# Substitutions in a nanobody against an ABM domain-containing protein

The starting design is a 125-residue nanobody that sits across a helical region and a neighboring strand of its target, an ABM domain-containing protein from Coriobacteriia. All structures and binding outcomes here are computed predictions, with none measured by experiment.

Target: MNDEVFFQVRYTVTVGERDDLLRDLAQLRMAESSRAEQGCLQYEYLLPVDVPDQVLLLERWSSSEAQQAHTGTAHFAKLADVKQRYGLSTKVVRLVVGGA

Starting design: EVQLVESGGGVVQPGGSLRLSCAASGFTFSQVVMYWYRQAAGIERELIAAIDADGEGHYVDSVKGRFTISRDNSENTMYLQMNSLRAEDTGLYYCARPYDYADGQELNSDELYSWGQGTLVTVSS

Modelled complex:
Amino acid sequence: MNDEVFFQVRYTVTVGERDDLLRDLAQLRMAESSRAEQGCLQYEYLLPVDVPDQVLLLERWSSSEAQQAHTGTAHFAKLADVKQRYGLSTKVVRLVVGGA
Amino acid sequence: EVQLVESGGGVVQPGGSLRLSCAASGFTFSQVVMYWYRQAAGIERELIAAIDADGEGHYVDSVKGRFTISRDNSENTMYLQMNSLRAEDTGLYYCARPYDYADGQELNSDELYSWGQGTLVTVSS
């Protein structure tokens, strides 16, 4: 039985603003704070080599409840400020986790 | 069937106050993070506040110190106390909860939540 949830998040930012976005995400300690949450198994930012206006996020949580609790944290609210400041386009895919 | 019903919106002068309510049903309210979003004409919905299951609120910078989010789990109701209202606070105010979505489904921002119908707040001079 596998209760884990796994998400790919794709942020699209205005060309030329990706480095500023990454600096702001680091300043709010978004990755470190998320990894410290109970039930966080993975929280990693990835940079596509050939797509300079995108940042990928891979996040894995031990349960749906843990992922939902993440959305109620102080750092999630600060992330919402960052998303609004940059006008980020966000796409989320819930990835299939094998467990049969 | 998740249902979220906002109330308490109205017309108020700058500097005034309003208290919004969100009545929730169809889920275990006490275990769910809840949000207030607002939408001005021609703009996408924006997060303004979130409240965790333990009742701790978090705010975006534009409303800190003016707005207070709270919840009463015995009444399945979330509140937003809005003080020192400004013209830029005008808009539709929505309550929301996270939405469970299927594996492999790609979602945009609006599809990540279950929404109420909204309550209109107008701050006019």

Residues are numbered sequentially along each chain, without an antibody scheme. The binder's CDR1 and CDR2 loops and adjoining framework lie against the target's largely helical stretch from Thr71 to Gln84. CDR3 touches target Gln68 and runs beside the strand, forming backbone hydrogen bonds with target Val92 and Arg94. Each variant is built from and compared with the best design so far, called the reference.

## Tyrosine 101 to isoleucine

Changing tyrosine 101 to isoleucine in CDR3 is favored by the calculation. The backbone hydrogen bond to target Arg94 remains, and the branched hydrophobic side chain adds packing against target Phe7 and Arg94. Binder Gln105 and Ser109 also gain backbone pairing with target Arg94 and Thr90, suggesting a better-seated loop. This variant becomes the reference.

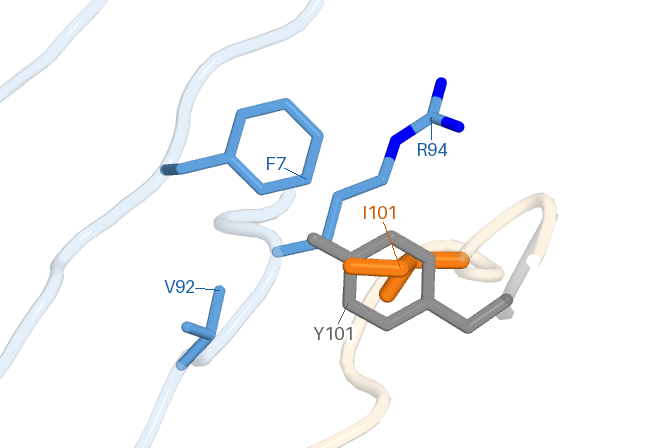
Tyrosine 101 (old, gray) to isoleucine (new, orange), with target Phe7, Val92 and Arg94 in blue. Throughout, dashed lines are the polar contacts of just the one model drawn; some don't hold up in repeat predictions, and the text doesn't count them.

## Isoleucine 101 to leucine, serine 109 to tyrosine, leucine 112 to methionine

Together these CDR3 substitutions are strongly disfavored. Leu101 and Met112 keep their predecessors' partners. Tyr109 retains backbone pairing with target Thr90 but replaces serine's side-chain hydrogen bond with packing. That exchange may be costly, although it is not tested alone.

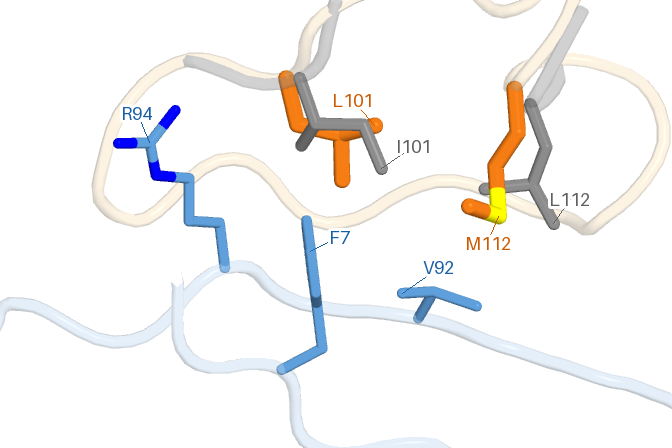
Isoleucine 101 to leucine and leucine 112 to methionine, with target Phe7, Val92 and Arg94.

## Isoleucine 101 to leucine

On its own, isoleucine 101 to leucine is disfavored, so isoleucine stays. Leucine keeps the same partners and adds target Val92, so the contacts do not explain the result. Isoleucine's branching next to the backbone may better suit an extended loop.

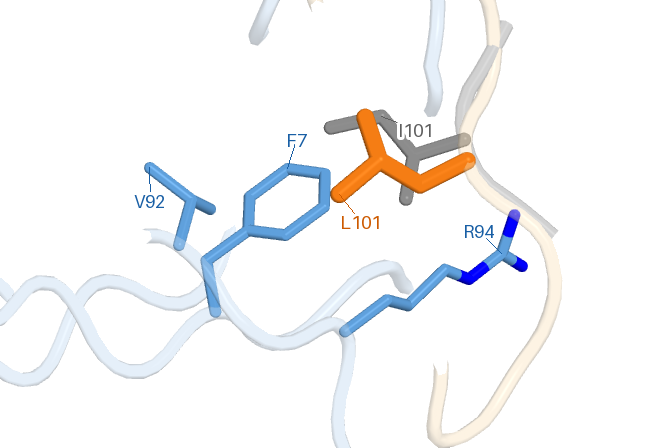
Isoleucine 101 to leucine, with target Phe7, Val92 and Arg94.

## Valine 33 to isoleucine

The calculation disfavors valine 33 to isoleucine in CDR1. Valine rests on target Gly72, and isoleucine also reaches Gln68. The extra methyl group may be hard to accommodate so close to the helix.

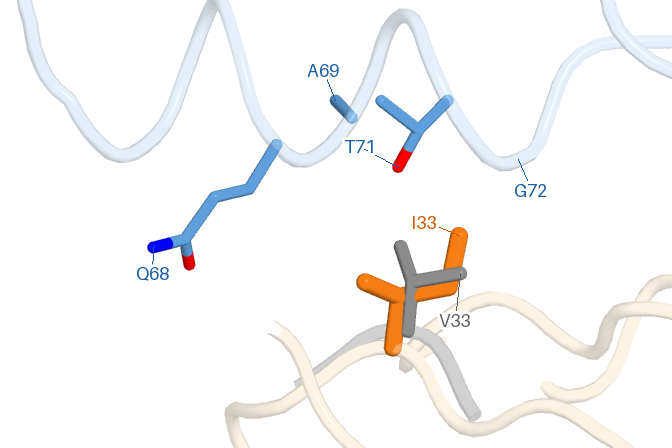
Valine 33 to isoleucine, with target Gln68, Ala69, Thr71 and Gly72.

## Aspartate 100 to arginine, aspartate 103 to asparagine, asparagine 108 to valine

This CDR3 combination is heavily disfavored. In the reference, Asp100 hydrogen-bonds to target Gln68, Asp103 forms a salt bridge with target Arg94, and Asn108 grazes the strand. The variant cannot be placed reliably on the target, leaving its contacts and the cause unknown.

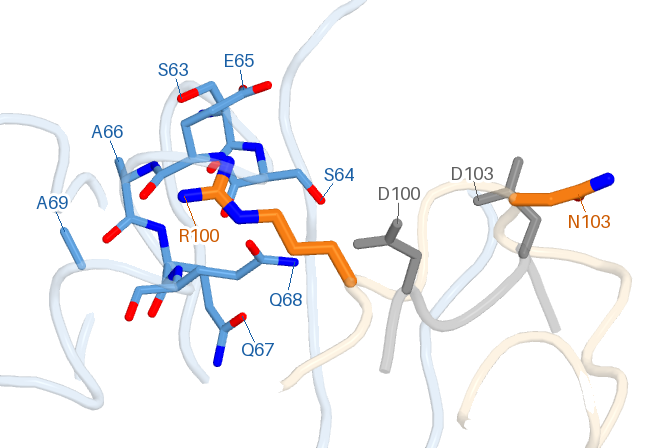
Aspartate 100 to arginine and aspartate 103 to asparagine, overlaid on the reference pose beside target Ser63 through Ala69.

## Aspartate 103 to arginine

Aspartate 103 to arginine is favored and enters the reference. The salt bridge to target Arg94 disappears, and the new arginine finds no stable partner. The binder shifts, however: its Val33 gains a backbone hydrogen bond with target Thr71 and packing against Thr71 and Phe76, while its Tyr35 loses a hydrogen bond to Thr71. The benefit plausibly comes from this reseating.

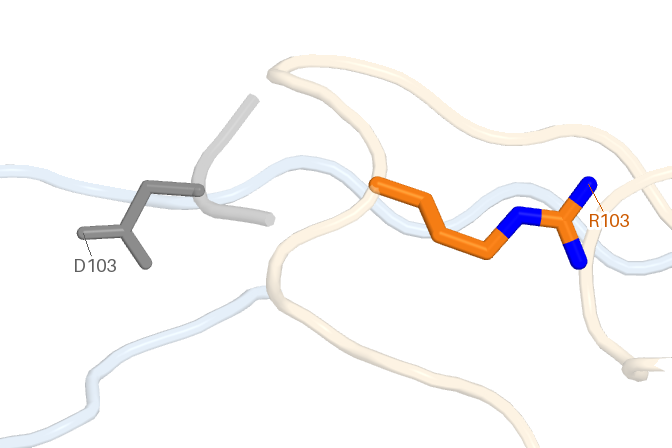
Aspartate 103 to arginine, with the old binder overlaid on the variant's pose.

## Valine 33 to tryptophan

Valine 33 to tryptophan is disfavored by a wide margin. Valine nestles among target Thr71, Gly72, Phe76 and Ala77, whereas tryptophan meets Phe6, Gln42 and Arg60 in a different pose. The indole ring is probably too large for the original site.

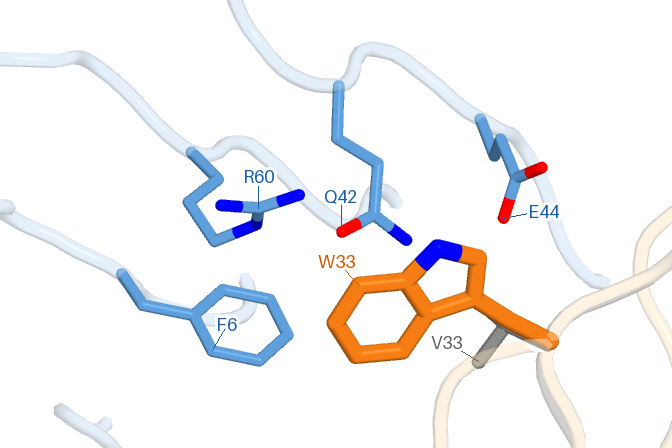
Valine 33 to tryptophan, overlaid in the variant's pose, with target Phe6, Gln42, Glu44 and Arg60.

## Asparagine 108 to leucine

The calculation is essentially indifferent to asparagine 108 to leucine, and the reference stands. Asparagine brushes target Thr90 and Lys91, while leucine lies against Lys91. Hydrophobic contact from this CDR3 position appears to add little.

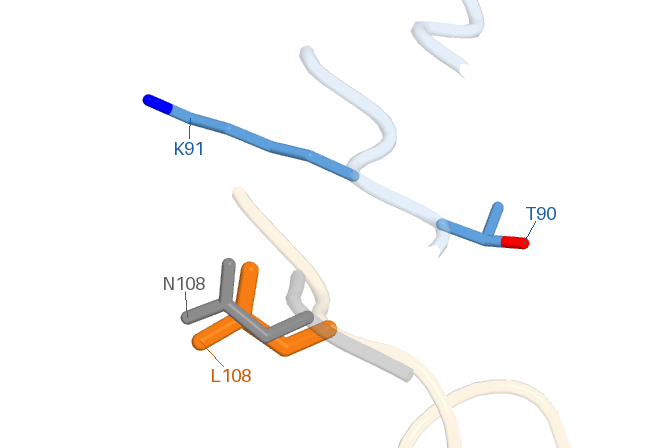
Asparagine 108 to leucine, with target Thr90 and Lys91.

## Valine 33 to leucine

Replacing valine 33 with leucine is strongly disfavored. Leucine still touches target Phe76 and Ala77, but the binder shifts, and this residue loses its backbone bond to Thr71 and its packing against Thr71 and Gly72. The longer side chain likely holds CDR1 away from the helix.

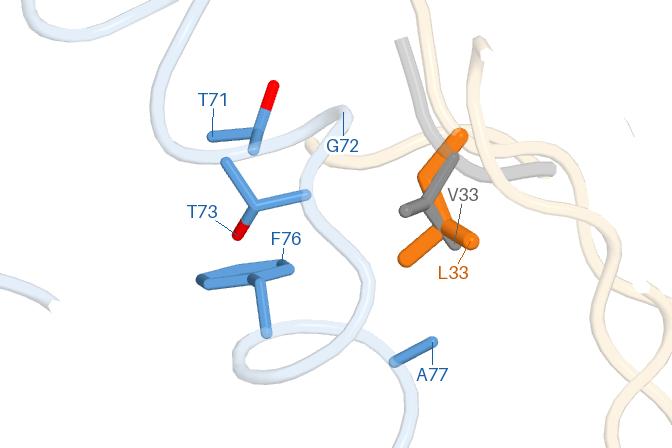
Valine 33 to leucine, with target Thr71, Gly72, Phe76 and Ala77.

## Leucine 107 to lysine

Leucine 107 to lysine in CDR3 comes out about neutral and is not kept. Both residues pair with target Val92 through the backbone, which may explain why such different side chains fare alike.

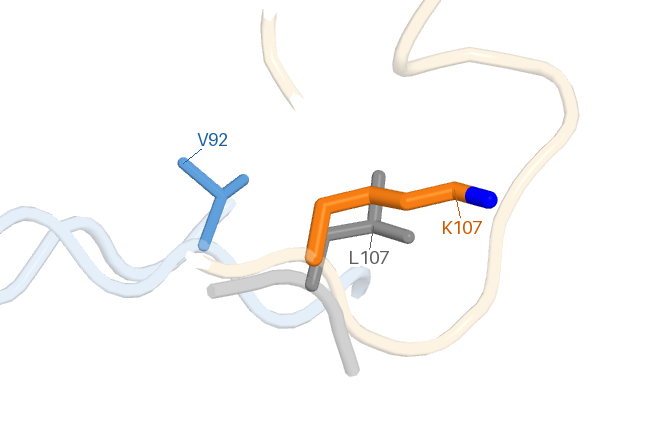
Leucine 107 to lysine, with target Val92.

## Alanine 50 to valine

The calculation sharply disfavors alanine 50 to valine in CDR2. Alanine's methyl group rests against target Ala77, while valine meets Phe6 in another pose. The original arrangement seems to leave no room for a branch.

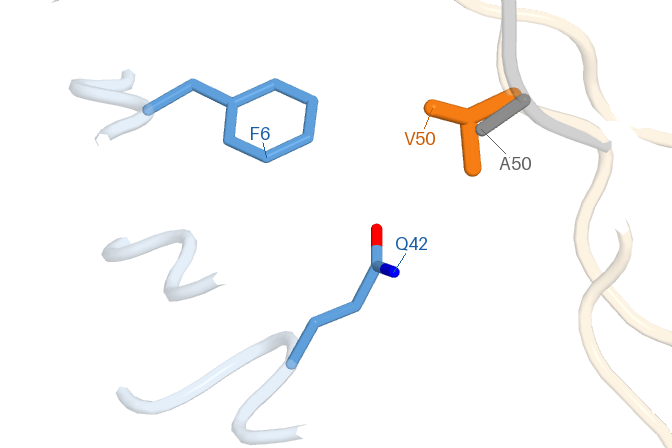
Alanine 50 to valine, overlaid in the variant's pose, with target Phe6 and Gln42.

## Glutamine 31 to isoleucine, valine 33 to threonine, arginine 103 to aspartate

This combination is favored and becomes the reference. In CDR1, Ile31 packs against target Gln68, where glutamine made a hydrogen bond. Thr33, close to valine in size, gives up some packing but keeps the backbone bond to target Thr71 and adds a hydroxyl bond to that residue's backbone.

Asp103 restores the salt bridge with target Arg94, and binder Gly104 gains backbone pairing there, although binder Ser109 loses its side-chain bond to target Thr90. The improvement cannot be assigned to any single substitution.

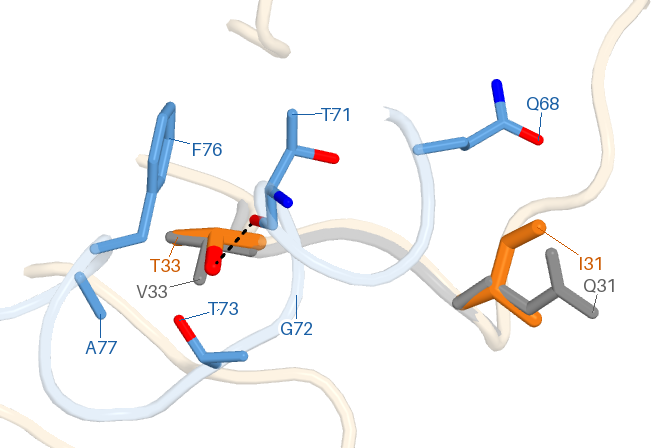
Valine 33 to threonine and glutamine 31 to isoleucine, with target Gln68, Thr71, Gly72, Phe76 and Ala77.

## Isoleucine 31 to tyrosine

Isoleucine 31 to tyrosine is heavily disfavored. Packing against target Gln68 dwindles to a glancing touch. The rigid ring may fit poorly, though this modest change in contact does not fully explain so large a penalty.

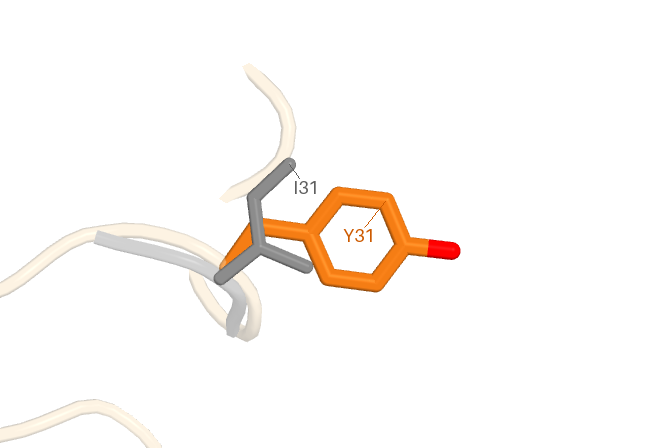
Isoleucine 31 to tyrosine, with the old binder overlaid on the variant's pose.

## Aspartate 52 to glutamine

In CDR2, aspartate 52 to glutamine is strongly disfavored. Aspartate lies against target Ala74, whereas the longer glutamine reaches Gly72 and hydrogen-bonds to the backbone of Ala69. The binder shifts, its Thr33 loses its bonds to target Thr71, and its Ile31 leaves target Gln68. New bonds from binder Thr33 and Tyr35 apparently fail to compensate.

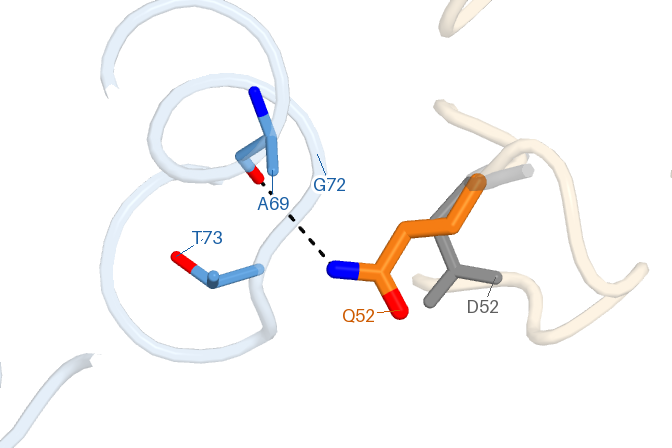
Aspartate 52 to glutamine, overlaid in the variant's pose, with target Ala69, Gly72 and Thr73.

## Threonine 33 to valine, proline 98 to valine, glycine 104 to leucine

The calculation disfavors this set by a large margin. Val33 regains packing but lacks the hydroxyl bond, and Val98 in CDR3 keeps target Phe76 while losing Thr71. Leu104 only skims target Arg94, where glycine paired through its backbone, and the Asp103 salt bridge is lost. Glycine may permit a loop shape that leucine resists, but the effects cannot be separated.

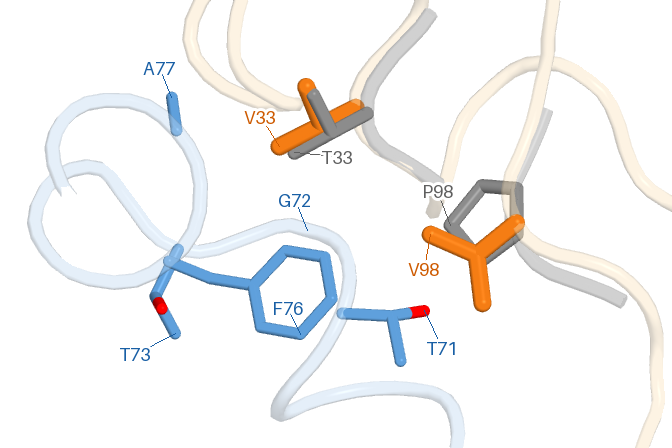
Threonine 33 to valine and proline 98 to valine, with target Thr71, Gly72, Phe76 and Ala77.

## Aspartate 52 to threonine, histidine 58 to methionine, glycine 104 to proline

These substitutions together are sharply disfavored. The binder adopts a different pose, with Thr52 leaving target Ala74. In CDR2, Met58 trades histidine's contacts with target Ala77 and Lys78 for a patch including Phe6, Leu95 and Val96. Pro104, which has no backbone amide hydrogen, makes no lasting contact. Which substitution drives the move is unclear.

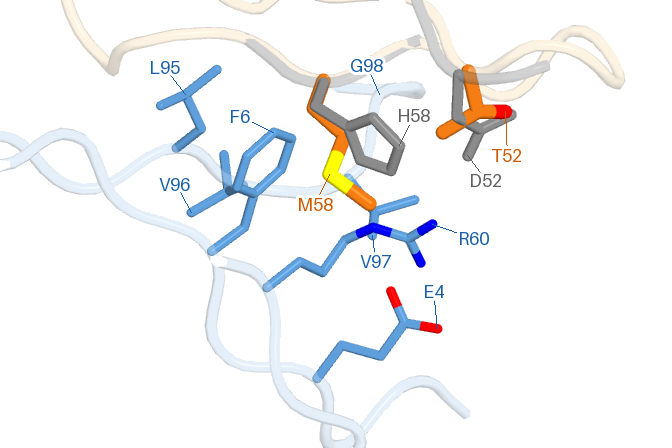
Histidine 58 to methionine and aspartate 52 to threonine, overlaid in the variant's pose, with target Phe6, Arg60 and Leu95 through Gly98.

## Glutamine 31 to isoleucine, valine 33 to threonine and tyrosine 101 to isoleucine together

The best design carries these three net substitutions, with position 103 back at aspartate. The calculation strongly favors it over the start and predicts its interface with confidence.

Final design: EVQLVESGGGVVQPGGSLRLSCAASGFTFSIVTMYWYRQAAGIERELIAAIDADGEGHYVDSVKGRFTISRDNSENTMYLQMNSLRAEDTGLYYCARPYDIADGQELNSDELYSWGQGTLVTVSS

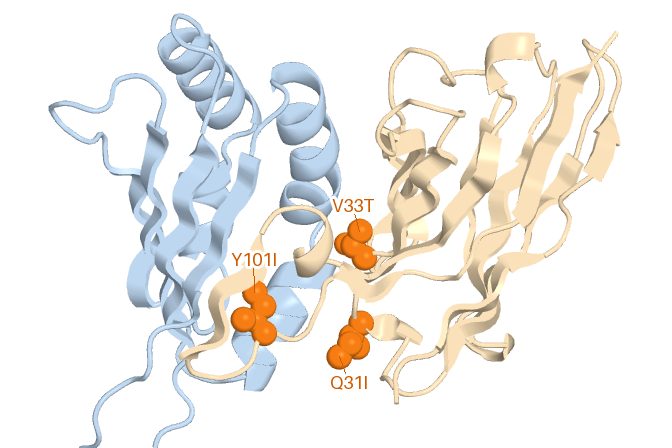
The final complex, with the target pale blue, the binder pale orange and side chains that differ from the start as orange spheres.

Along the target's strand, the predictions favor backbone pairing from binder Gly104, Gln105, Leu107 and Ser109 to target Arg94, Val92 and Thr90. Beside target Phe7, binder position 101 does better with isoleucine than with tyrosine or leucine. Asp103 complements target Arg94 in the best design, although one favored variant lacks that bridge. Binder positions 107 and 108 tolerate lysine and leucine, respectively.

Against the helical region, the predictions favor compact binder residues: Thr33 bonding to target Thr71, Ala50 left small, and Asp52 against target Ala74. The best design also sets Ile31 against target Gln68, His58 against target Ala77 and Lys78, and Pro98 against target Thr71 and Phe76. The changes to avoid are added bulk at binder positions 33, 50 and 52, tyrosine at 31 and, less certainly, replacement of Gly104. Across these variants, a new contact alone is a poor guide to better predicted binding.